# Minibinder replacements against YceD

The target was the large ribosomal RNA subunit accumulation protein YceD from Chromatiaceae.

Target sequence: MSASLPERLDPWRAAQAARVFTGTIELARLPRLAEAVLGLAPLAQGKAEVCYRLAFERDPRGRVRVFGDVDAVLRLPCQRCLGEVAVAVSAPLRLALVRSEQQAEQLDETLDPVLVEDDEPVQPLDWIEDELLLAIPAVPRHAPGECEAPVSTDASPPESEPLLETTPERDNPFAILASLKSRGRDDEG

Starting binder sequence: GFFEDLTALLLQLIANLRLIIAAIEDSRRTSSGYRKKRNAKFIMATLSRMRRYFRNFLRKHFQ

Predicted starting complex, target first:
Amino acid sequence: MSASLPERLDPWRAAQAARVFTGTIELARLPRLAEAVLGLAPLAQGKAEVCYRLAFERDPRGRVRVFGDVDAVLRLPCQRCLGEVAVAVSAPLRLALVRSEQQAEQLDETLDPVLVEDDEPVQPLDWIEDELLLAIPAVPRHAPGECEAPVSTDASPPESEPLLETTPERDNPFAILASLKSRGRDDEG
Amino acid sequence: GFFEDLTALLLQLIANLRLIIAAIEDSRRTSSGYRKKRNAKFIMATLSRMRRYFRNFLRKHFQ
């Protein structure tokens, strides 16, 4: 019912034909994402790949819009324990092709602009990669209780506090800075 | 609450700015016209997304 996504396509023809593209993409085809994550983990029943669905349509003014979803499980460093965490992301894709920044500013606020020039084929893998880059959580972490900060010479009381998601006694305003430092680990000396 | 939401917003904006900076750096290093155009489009899209995040935060807490 749907076709694999071509590497280059004419968005005007795809929208005229109301094309829908579904499929999967290996991480190796998304080089910016490959540099930003440790890897991919399998989606539920599938391989460790990115899943997508992109539907092209025309809006009432004849402009091209693209709606869809991009799904993946990203392997990222946990910012609490510095081990690996698998983060499932599902990013909606709501694009409107525009020819100028003025058109972009006039878009409905739920649409993301894509600037295109006349006769320019588009490369929708770039859109998929962009959405996934933007979906990477700012501070990836295991769920509360699934990990602990690395143990140090400070003998913390075991277990009972980590359930704490950590105590409000650590509501020291600088505790956030300590969390950020643990990502960079020993740079502070 | 308000301060938790504000912290999450600021962290997300910082992460997005780091992606924009990475795209700028890539554009300075590459001779590929394609990559320069892709990076410019990514920067524009990311800025638009950041504006939406900020607007949604204001609506939640000041409307």

All structures and effects on binding described here came from computation, not from measurement.

## Round 1: R18E

The binder's R18, in helix 1, had no lasting contact with the target. With glutamate in its place, the design ranked better and became the incumbent. E18 made no steady contact either, so the contacts did not explain the gain.

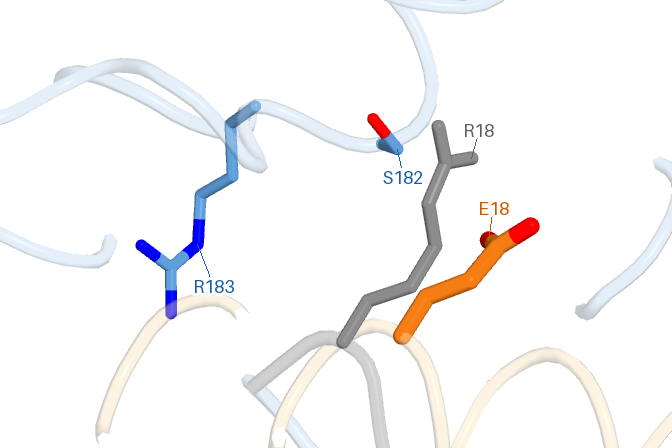
R18E near target S182 and R183, with the old side chain in gray, the new one in orange and target residues in blue. Here and below, any dashes link polar atoms that lie close in one sampled model; a bond that most other predictions lack is treated as absent in the text.

## Round 2: Y34W

Y34, in binder helix 2, rested against target Q123 and hydrogen-bonded to both Q123 and D126. Predicted affinity was far lower with tryptophan, and the incumbent stayed. W34 held no steady contact, and the salt bridge from binder K41 to target E120 also disappeared. The larger ring, lacking a hydroxyl, probably could not reproduce tyrosine's fit at this polar site.

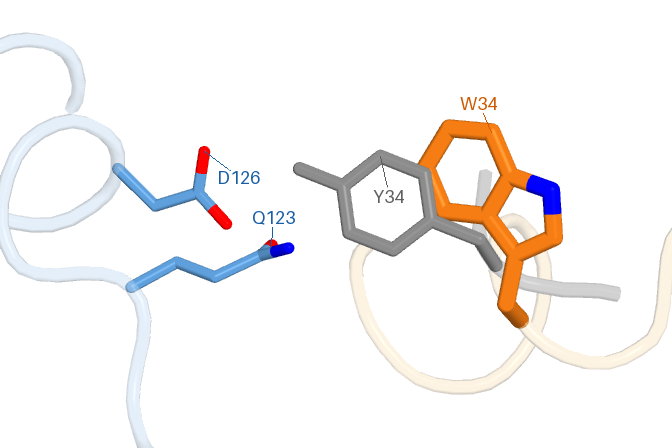
Y34W with target Q123 and D126.

## Round 3: Q12I

In helix 1, the binder's Q12 only grazed target L134. The isoleucine variant ranked far worse and was dropped. It could not be placed on the target with confidence, leaving no reliable contacts to interpret. The slight original contact did not account for so large an effect.

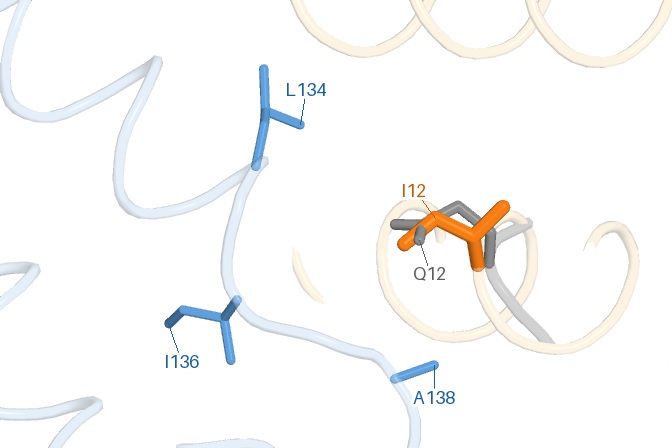
Q12I laid onto the earlier design's pose, with target L134, I136 and A138.

## Round 4: K41S

The binder's K41, in helix 2, hydrogen-bonded to the backbone of target L115 and formed a salt bridge with E120. Serine came out ahead in the prediction, making R18E/K41S the incumbent. S41 kept the backbone hydrogen bond without the salt bridge, while binder M44 gained contact with target A104. The ion pair appeared dispensable, and serine may have let this stretch of helix settle more snugly.

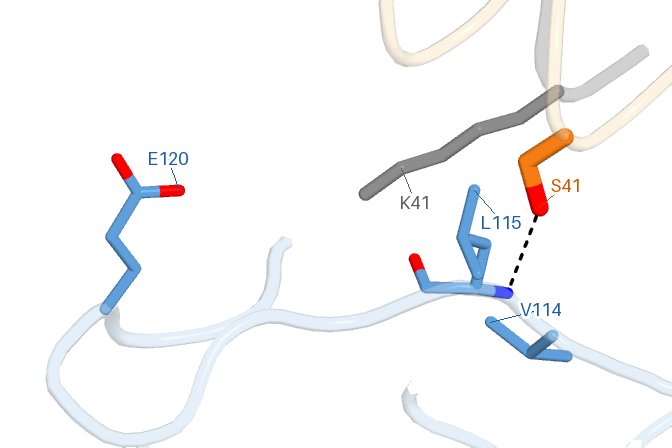
K41S with target V114, L115 and E120.

## Round 5: A15I

A15, in binder helix 1, sat against target A138. Isoleucine made for a much weaker binder in the prediction and was not kept. I15 touched both A138 and P173, but the binder shifted on the target. A branched side chain was probably too bulky for a spot where alanine allowed a close approach.

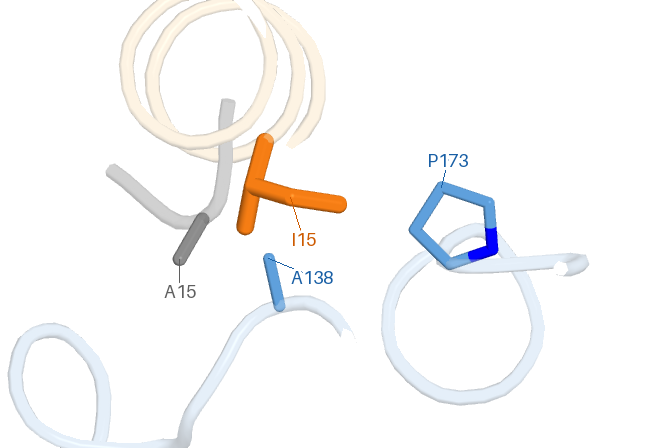
A15I with target A138 and P173.

## Round 6: R49V

From helix 2, the binder's R49 formed salt bridges with target D112 and E131. Predicted affinity decreased with valine, so arginine remained. V49 merely brushed L134, and the pose moved. Binder K37 gained contact with target L115, but L19 lost target L133, S48 lost target P113, and R52 lost its salt bridge to target D112. The long cationic side chain likely helped hold the helix in register over these acidic residues.

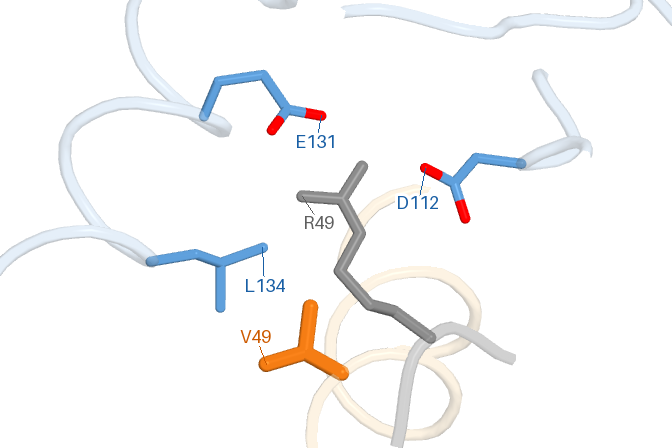
R49V with target D112, E131 and L134.

## Round 7: R38E

The binder's R38, in helix 2, lay against target D126 and R32, close to the latter's like charge. The glutamate variant ranked far worse and was discarded. No trustworthy binding pose emerged. Although glutamate might have paired with R32, it also brought negative charge toward D126 on a largely acidic surface, which may have mattered more.

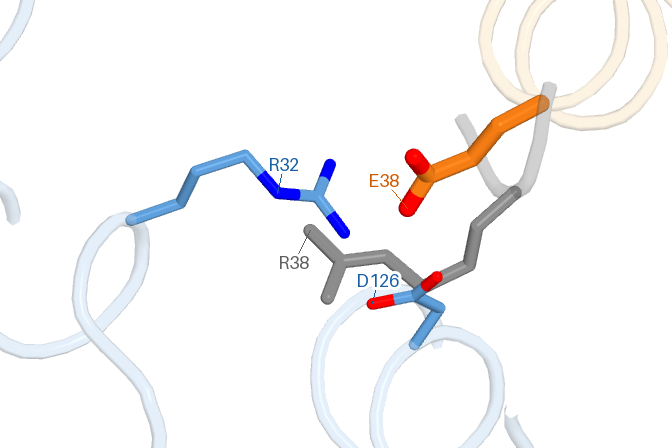
R38E with target R32 and D126.

## Round 8: L19Q

L19, in binder helix 1, nestled against target L133 and L134. With glutamine the design came out behind in the prediction, and the incumbent held. Q19 still reached L134 but not L133, while binder A45 gained contact with target P113. A polar amide was probably a poorer partner for these leucines than a hydrocarbon side chain.

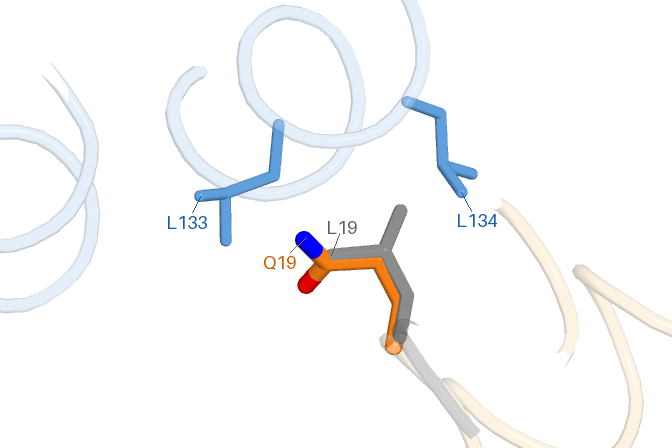
L19Q with target L133 and L134.

## Round 9: T46Y

The binder's T46 met target L134 from helix 2. Tyrosine lowered predicted affinity sharply and was not carried forward. Y46 still touched L134, and binder A45 now reached target D112, but binder L19 lost its contact with L134. The large ring may have crowded L19 away from a partner they had shared.

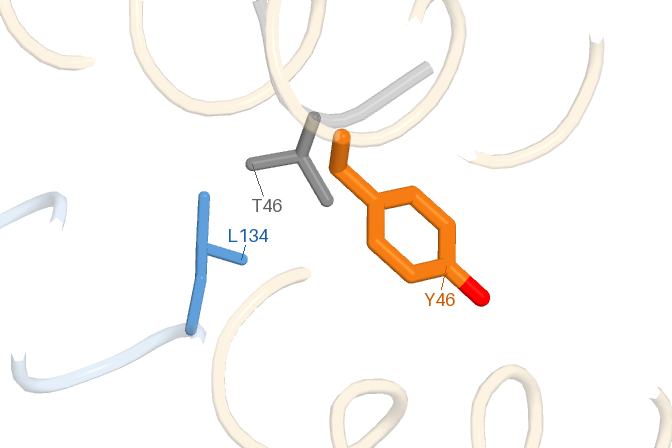
T46Y with target L134.

## Round 10: L19G

This replacement returned to the binder's L19 and its nonpolar contacts with target L133 and L134. The glycine variant was expected to be a far weaker binder, and leucine stayed. G19 had no lasting contact with the target. Leucine, glutamine and glycine ranked in that order, suggesting that the site rewarded nonpolar coverage, though glycine may also have destabilized helix 1.

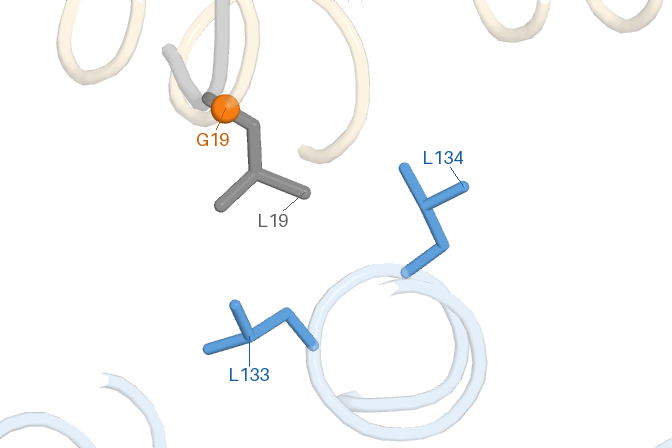
L19G with target L133 and L134.

## Round 11: R59K

Near the end of helix 2, the binder's R59 formed a salt bridge with target E109. Lysine left predicted affinity about the same, and the incumbent was retained. K59 made the same salt bridge, consistent with its similar charge and reach.

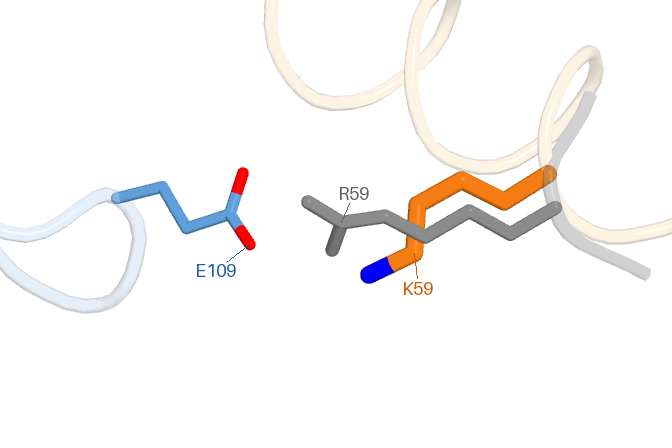
R59K with target E109.

## Round 12: S41R

The incumbent's S41 hydrogen-bonded to the backbone of target L115. With arginine the design ranked about level, so serine was kept. R41 gave up that bond, leaned on target V114 and W127, and formed a salt bridge with D130. Meanwhile, binder M44 lost target A104 and binder S48 lost target P113. Gains and losses seemed to cancel. Since arginine matched serine where lysine had trailed it, neither size nor charge alone explained this position.

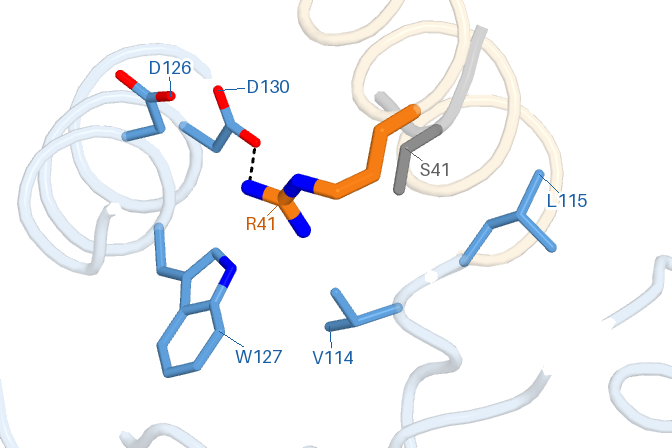
S41R with target V114, L115, D126, W127 and D130.

## Round 13: R59N

The binder's R59, paired with target E109, was next replaced by neutral asparagine. Predicted affinity was essentially unchanged, and the incumbent stood. N59 made no steady contact, and the binder repositioned. Its R38 gained a salt bridge to target D126, K37 and R52 lost theirs to target E120 and D112 respectively, and S48 left target P113. With arginine, lysine and asparagine ranking alike, the charge at position 59 appeared optional.

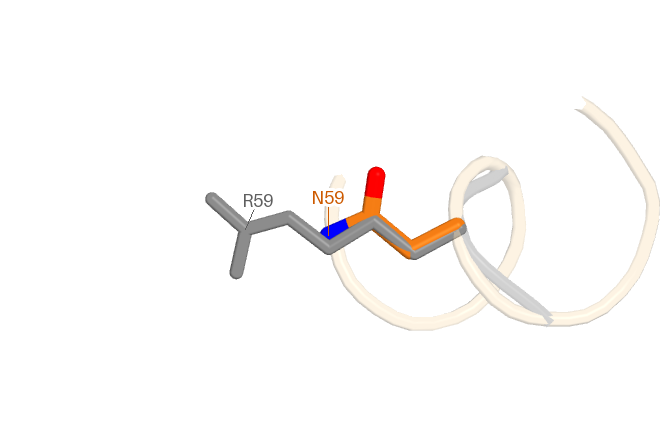
R59N, with the old binder laid onto the new pose and no target residue near enough to draw.

## Round 14: Y34S

In the incumbent, Y34 lay against target Q123 and hydrogen-bonded to D126. Predicted affinity was lower with serine, which was set aside. S34 had no persistent contact, and the pose shifted. Serine offered a hydroxyl without the reach, and tryptophan had offered a ring without the hydroxyl, so the site probably depended on tyrosine's combination of shape and hydrogen bonding.

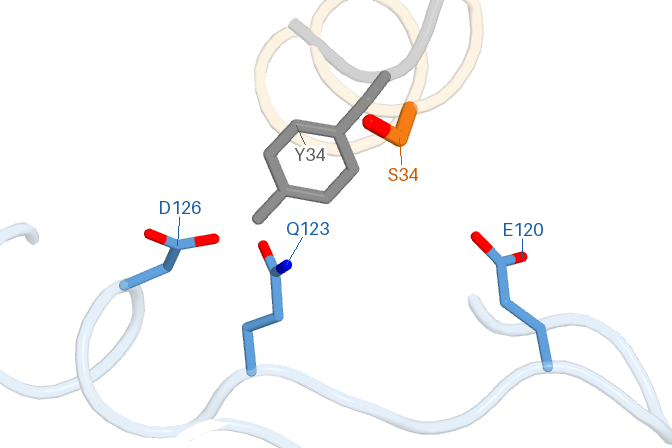
Y34S with target E120, Q123 and D126.

## Round 15: A45R

The binder's A45, in helix 2, made only glancing contact with target P113. Predicted affinity increased with arginine, and this design became the incumbent. R45 lay along target D112 and D130, formed salt bridges with D112, D130 and E131, and hydrogen-bonded to the backbone of W127. Binder R52 also gained contact with target T110. Arginine likely supplied the length and positive charge to engage an acidic cluster beyond alanine's reach.

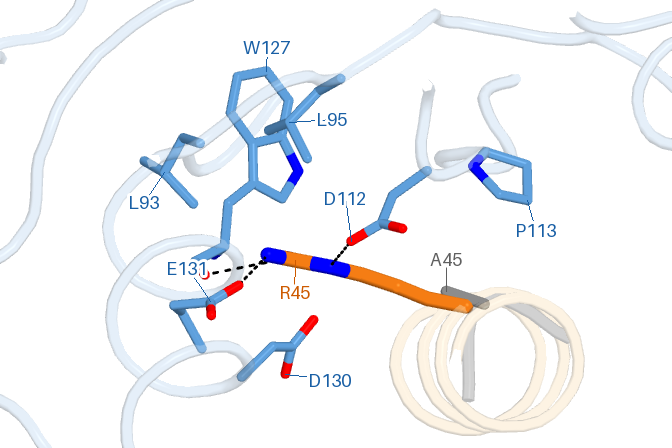
A45R with target L93, L95, D112, P113, W127, D130 and E131.

## The final design

The best design overall was R18E/K41S/A45R. It ranked far better than the start, and its interface was predicted with confidence.

Final binder sequence: GFFEDLTALLLQLIANLELIIAAIEDSRRTSSGYRKKRNASFIMRTLSRMRRYFRNFLRKHFQ

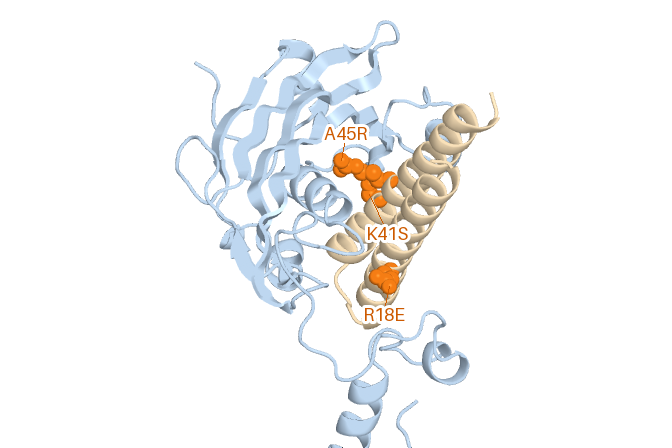
The whole final complex, with the target in pale blue, the binder in pale orange and side chains that differ from the start as orange spheres.

## What this target wants from a binder

The predictions favored long, positively charged side chains along helix 2, facing the target's acidic residues. Binder R45 and R49 engaged the cluster of D112, D130 and E131, and R38 was better left as arginine despite its proximity to target R32. Binder K37, R52 and R55 also formed salt bridges but were never replaced. Charge at position 59 made little difference.

At the target's nonpolar patch of L133, L134 and A138, the predictions favored leucine at binder position 19, with compact residues at 15 and 46. Binder F42 shared this patch and M44 covered target P113 and L115, though neither was varied. Tyrosine was preferred at 34, beside target Q123 and D126, and serine or arginine served at 41. Glutamate at 18 and glutamine at 12 were favored for reasons the contacts did not reveal.

The changes to avoid, as modelled, were added bulk at 15 or 46, a polar or absent side chain at 19, tryptophan or serine at 34, negative charge at 38, a short nonpolar residue at 49, and isoleucine at 12.